The starting design was a 92-residue minibinder against a RAMA domain-containing protein from Planctomycetota.

Target sequence: MTTTDLLKRLEDRPFKPFRLHLSDGSRLDVTNAGMFVVGEDSAVLPSVWATDDEGRRYAKHWRTIALAHVVQFGDIDETVEGKRRKRK

Starting binder sequence: SEEEEREELIARHFLRKAGPYKREFKRFLKRALEDPALVRDLIRFLAKHPELQGIAPVMAHELGGRPEKRRRMFRVLRRLFELIEEEEEEEQ

Folding the sequences together gives this model.
């Protein structure tokens, strides 16, 4: 997996949500292109959301990820939970 | 080259996020490219606009790194400036 491949996925129109698989076995979902910002060897996404006095959501804290720790990324399999018995 | 392709893609990634702030972003970019000490003003500008907030920590992280990382990020910023200028010319 390369930084270039990740950046090309973010350019897809329409945007298609995807899941990052990290080297520690954890998974992170990118469900909105606006929430994910990618640099040369790092990326950030919101870690804590808050609501202002007018009800608007904003990112209070950002989580930084070293891209070297991203093993792979791919589509989110939305048929996994509770829907397996309903095949196409 | 692969490095140039990656820098181009990152610049376009930032451009897409700039949204309605492209002209203001361009002004801060120009100042920072002419005088690296003014990067702090660019970062402050990015941090105060919700749509741009994620760029500020990425940029700060990479500009705070080794000299090679700093130089690569400045190439991204120069390319971003050029892309904004290209969009303005296409709109005329």
């Amino acid at each position: 997996m390369t930084t270039t491949d990740l950046l090309k996925r973010l350019e897809d129109r329409p945007f298609k949500p995807f899941r990052l698989h990290l080297s520690d076995g954890s998974r992170l979902d990118v469900t909105n292109a606006g929430m994910f910002v990618v640099g040369e060897d790092s990326a950030v996404l919101p870690s804590v959301w808050a609501t202002d006095d007018e009800g608007r959501r904003y990112a209070k804290h950002w989580r930084t990820i070293a891209l070297a720790h991203v093993v792979q990324f791919g589509d989110i399999d939305e048929t996994v939970e509770g829907k397996r018995r309903k095949r196409k | 080259s692969e490095e140039e392709e990656r820098e181009e893609l990152i610049a376009r990634h930032f451009l897409r996020k700039a949204g309605p702030y492209k002209r203001e972003f361009k002004r801060f970019l120009k100042r920072a490219l002419e005088d690296p000490a003014l990067v702090r003003d660019l970062i402050r500008f990015l941090a105060k606009h919700p749509e741009l907030q994620g760029i500020a920590p990425v940029m700060a992280h990479e500009l705070g790194g080794r000299p090679e990382k700093r130089r690569r990020m400045f190439r991204v910023l120069r390319r971003l400036f050029e892309l904004i200028e290209e969009e303005e010319e296409e709109e005329q």

Binder helix 1 lay across the target's L7 and its V37 to E40 loop. Helix 4 covered target V37, V44 and W62, while helix 5 formed salt bridges with target E40 and D41. All structures and binding effects here were predicted by computer, and none was measured.

## Mutant 1

E to H at position 5 and L to Q at position 9 replaced a salt bridge to target K8 and packing against target T4, L7 and K8. The pair was expected to make little difference and was not kept. Binder H5 had no stable contact, while Q9 hydrogen-bonded to target T4, perhaps offsetting the losses.

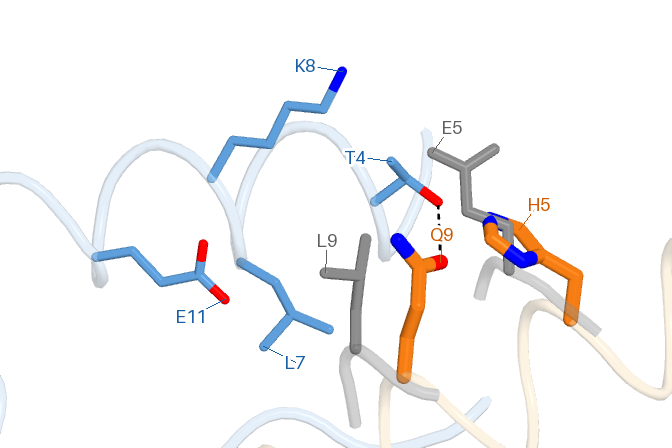
E to H at position 5 and L to Q at position 9 near target T4, L7 and K8, with old side chains gray, new ones orange and target residues blue. Only one of the repeated predictions is pictured each time, with dashes for its possible hydrogen bonds; only those that persist from model to model count as bonds in the text.

## Mutant 2

I to S at position 10 shortened a side chain resting on target L7, G39 and E40. This was expected to hurt. The complex could not be modelled confidently, possibly because serine is too small to fill that space.

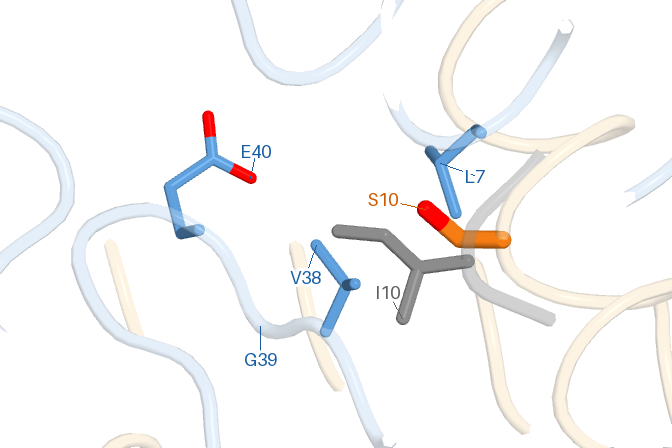
I to S at position 10, beside target L7, G39 and E40.

## Mutant 3

This mutant combined E to L at position 5, L to W at 9, H to W at 13 and F to L at 14. Binder E5 and L9 had met the target helix carrying K8, H13 had hydrogen-bonded to the target's V38 backbone, and F14 had grazed target V37 and V38. The set was expected to hurt. No reliable binding mode emerged; the tryptophans may have crowded the interface, but no mutation was isolated.

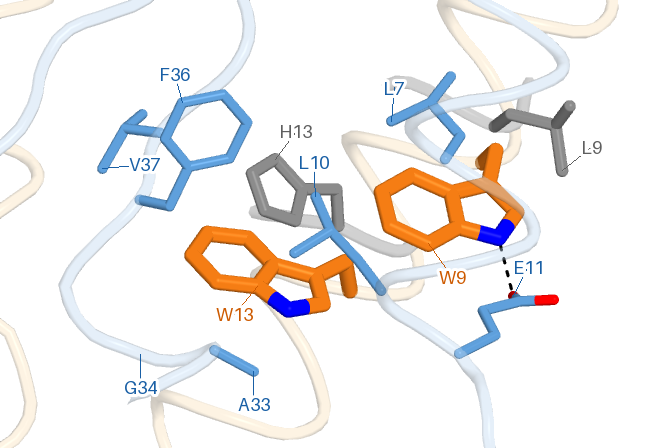
L to W at position 9 and H to W at position 13, near target L7, L10 and V37.

## Mutant 4

I to T at position 10 altered the residue against target L7, G39 and E40. The expected effect was neutral, and isoleucine stayed. Threonine still met G39 and hydrogen-bonded to E40, so its branched shape and new bond may have compensated for losing L7.

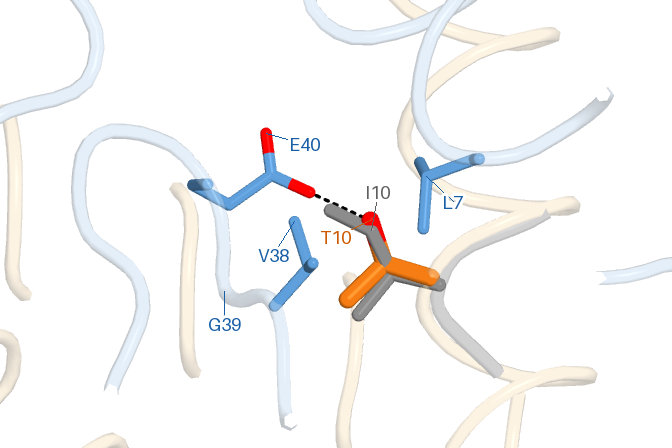
I to T at position 10, with target L7, G39 and E40.

## Mutant 5

H to Q at position 13 changed a residue that touched target L7, V37 and V38 and hydrogen-bonded to the V38 backbone. It was expected to help and became the running best. Glutamine kept those contacts, and binder P57 gained one with target W62. The flexible amide may reach the backbone more comfortably than a ring.

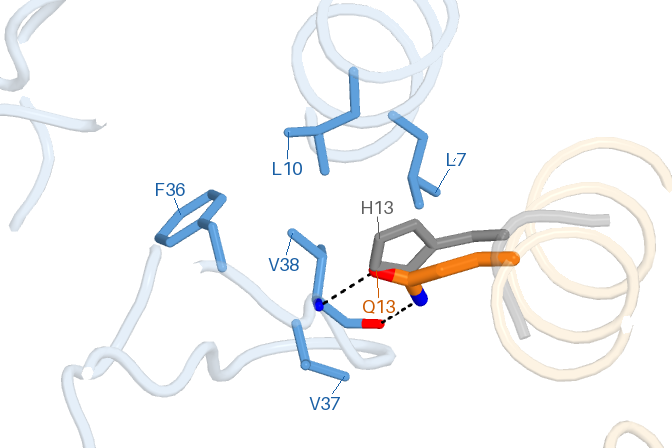
H to Q at position 13, among target L7, V37 and V38.

## Mutant 6

E to D at position 8 came with I to V at position 55. Binder E8 had no regular target contact, and I55 only brushed target V37. Expected to help, both were carried forward. The new residues behaved much like the old, so the contacts do not explain the gain.

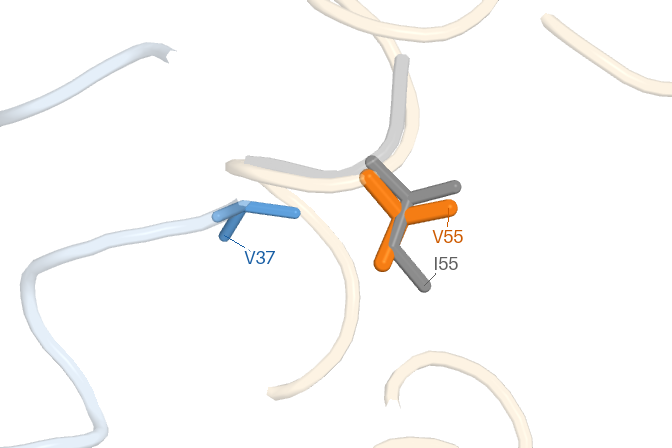
I to V at position 55, next to target V37.

## Mutant 7

I to F at position 10 enlarged the side chain against target L7, G39 and E40. The mutation was expected to hurt. The ring also reached target T3, but binder R6 lost T3 and binder F14 lost target V37, suggesting that the bulk displaced its neighbours.

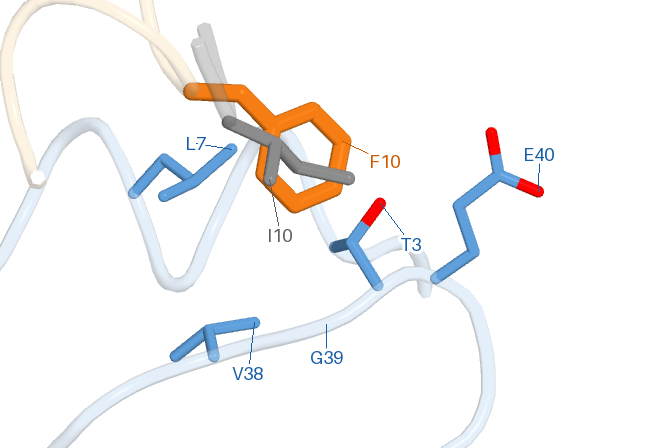
I to F at position 10, with target T3, L7, G39 and E40.

## Mutant 8

L to Q at position 9 was paired with V to F at position 55. The leucine had leaned on target L7 and K8, and the valine had skimmed target V37. Together they were expected to hurt badly. The binder could not be placed with confidence. Since Q9 was tolerated in mutant 1, crowding by F55 is the likelier cause.

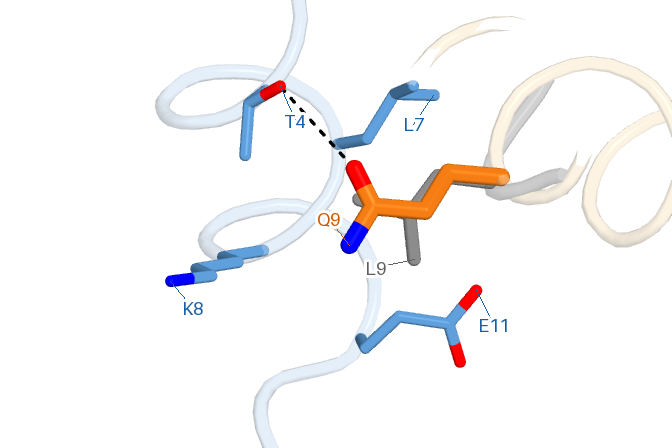
L to Q at position 9, near target T4, L7 and K8.

## Mutant 9

V to G at position 55 and V to S at position 76 replaced residues lightly touching target V37 and E40, respectively. This was expected to hurt. Both slight contacts persisted, but binder K17 lost its packing on target V37. Glycine may have loosened helix 4, though the mutations were not separated.

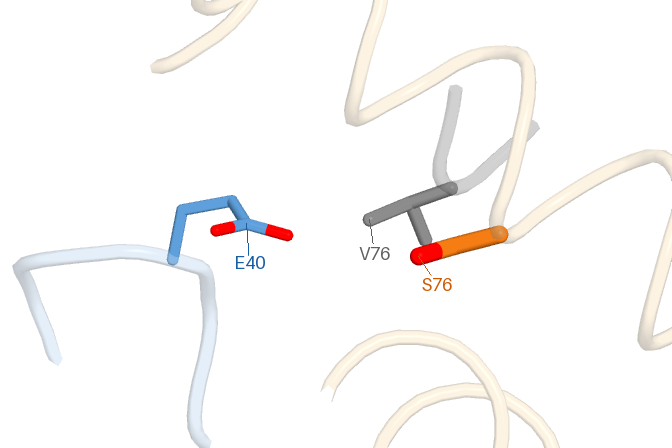
V to S at position 76, beside target E40.

## Mutant 10

I to F at position 10 was joined by Q to M at position 13. Both old residues touched target L7 and the loop, with the glutamine bonded to the V38 backbone. The combination was expected to hurt severely. Methionine kept the packing without the hydrogen bond, which probably added to the cost of F10 alone.

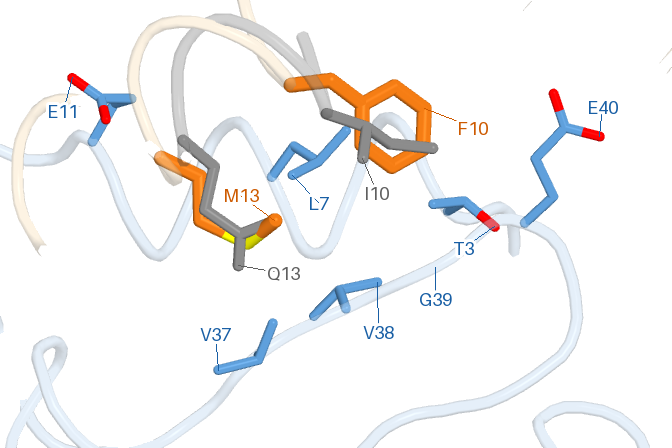
I to F at position 10 and Q to M at position 13, near target L7, V37, V38 and E40.

## Mutant 11

R to H at position 16 accompanied E to K at position 62. The arginine had paired with target E11, and the glutamate had hydrogen-bonded to the target backbone from E40 to S42. These were expected to hurt greatly. Binder H16 lost the salt bridge, while K62 formed new ones with target E40 and D41. Lysine cannot accept hydrogen bonds from backbone NH groups, which may matter more here than opposite charge.

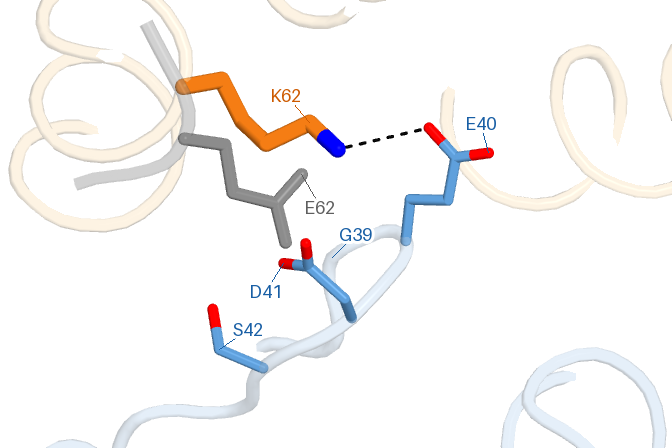
E to K at position 62, against target E40, D41 and S42.

## Mutant 12

The mutations were Q to V at position 13, G to M at 54, E to T at 62 and K to Y at 69. Binder Q13 and E62 had bonded to the target loop's backbone, G54 had grazed target V37, V44 and W62, and K69 had paired with target D41. The set was expected to hurt a great deal. Its placement was uncertain, plausibly because several polar anchors went at once.

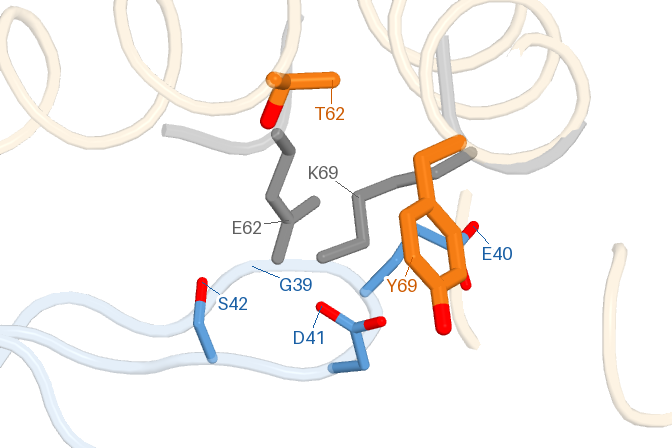
E to T at position 62 and K to Y at position 69, laid onto the earlier design's pose near target E40, D41 and S42.

## Mutant 13

K to Y at position 17 and Q to M at position 53 replaced residues lying on target V37 and W62, respectively. They were expected to hurt. Tyrosine met target G34 and bonded to the A33 backbone, while methionine hardly reached W62. Losing the original packing may have outweighed the new bond.

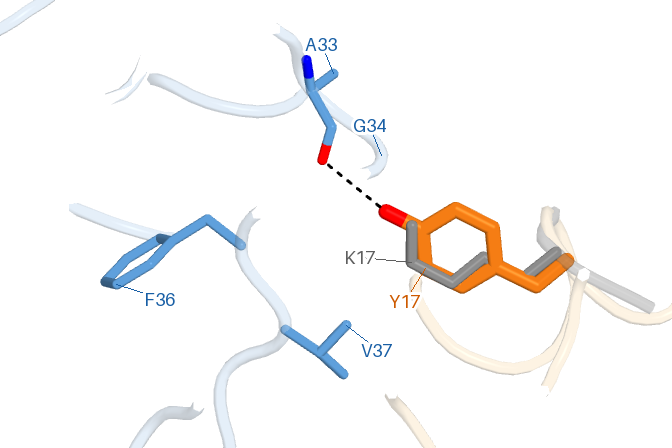
K to Y at position 17, near target A33, G34 and V37.

## Mutant 14

F to L at position 14 and E to S at position 62 changed a ring on target V37 and the glutamate bonded to the target loop. This mutant was expected to hurt heavily. Neither replacement held a steady contact, probably because both were too short.

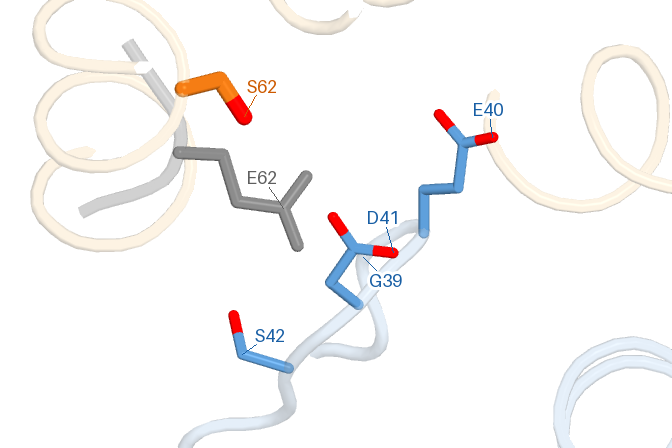
E to S at position 62, with target E40, D41 and S42.

## Mutant 15

P to G at position 20 altered a binder loop residue without lasting target contact, and P to I at position 57 altered one against target V44 and W62. The pair was expected to help and became the running best. Isoleucine kept both contacts, and binder K17 gained a bond to the target's F36 backbone. Isoleucine may fill this hydrophobic patch better, though either mutation could be responsible.

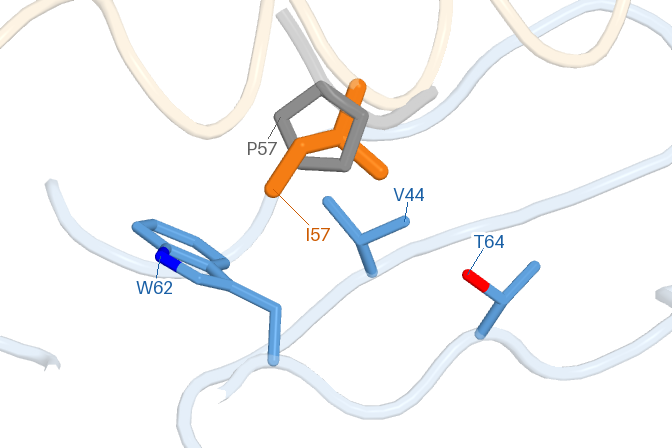
P to I at position 57, beside target V44 and W62.

## Mutant 16

This mutant carried F to Y at position 14, F to L at 25, H to I at 61 and M to F at 73. Binder F14 had rested on target V37 and H61 had brushed target S42; the others had no consistent target contact. The group was expected to help and was kept. Binder Y14 added a hydrogen bond to the target's V38 backbone, I61 settled on target T64, F73 skimmed target G39 and E40, and L25 stayed clear. The new bond and packing may both have contributed.

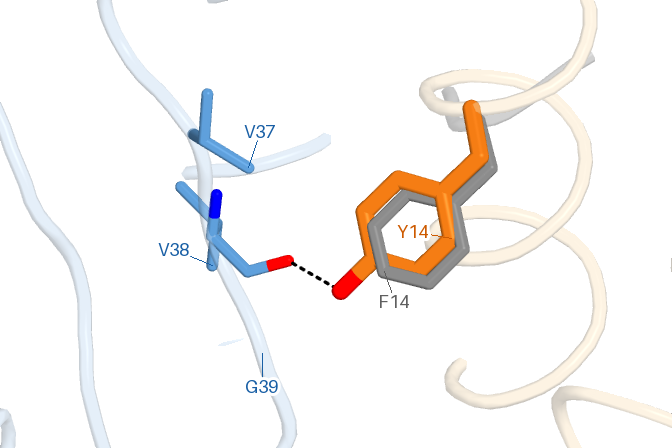
F to Y at position 14, near target V37, V38 and G39.

## Mutant 17

Q to M at position 13, alone this time, replaced the amide bonded to the target's V38 backbone. It was expected to hurt. Methionine packed against target L7, V37 and V38, but that apparently could not make up for the hydrogen bond.

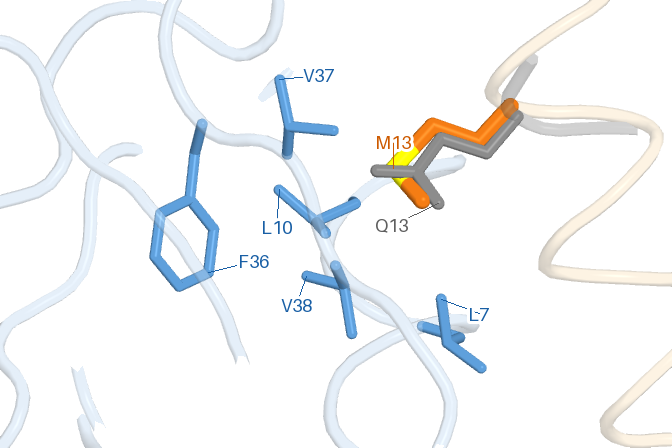
Q to M at position 13, among target L7, V37 and V38.

## The final design

Mutant 16 was the overall best, carrying the mutations from mutants 5, 6 and 15 as well. It was predicted to bind far better than the start, with a confidently modelled interface.

Final binder sequence: SEEEEREDLIARQYLRKAGGYKRELKRFLKRALEDPALVRDLIRFLAKHPELQGVAIVMAIELGGRPEKRRRFFRVLRRLFELIEEEEEEEQ

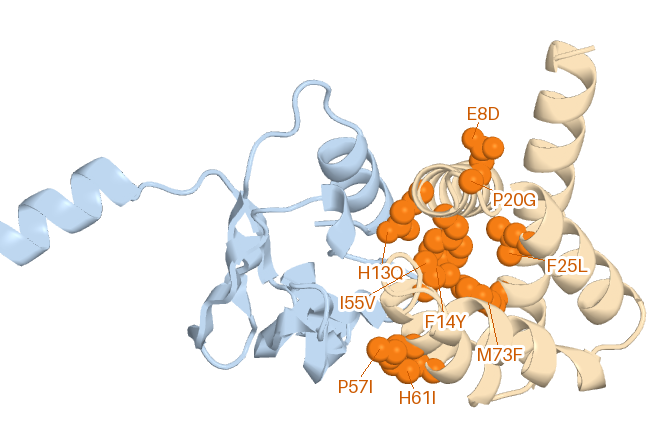
The final complex, with the target pale blue, the binder pale orange and side chains that differ from the start as orange spheres.

The predictions favored side chains that hydrogen-bond to the target loop's exposed backbone: binder Q13 and Y14 at target V38, and binder E62 at target E40 to S42, despite the nearby negative charge. Around these, they favored a medium, branched residue at binder position 10 and aliphatic residues at 55, 57, 58 and 61 over target V37, V44, W62 and T64. Binder R6, R16, K69 and R72 remained beside the target's acidic residues.

The predictions disfavored serine or phenylalanine at binder position 10 and methionine at 13. Replacing E62, or putting glycine or phenylalanine at 55, also looked best avoided, although those mutations were only tried in combination.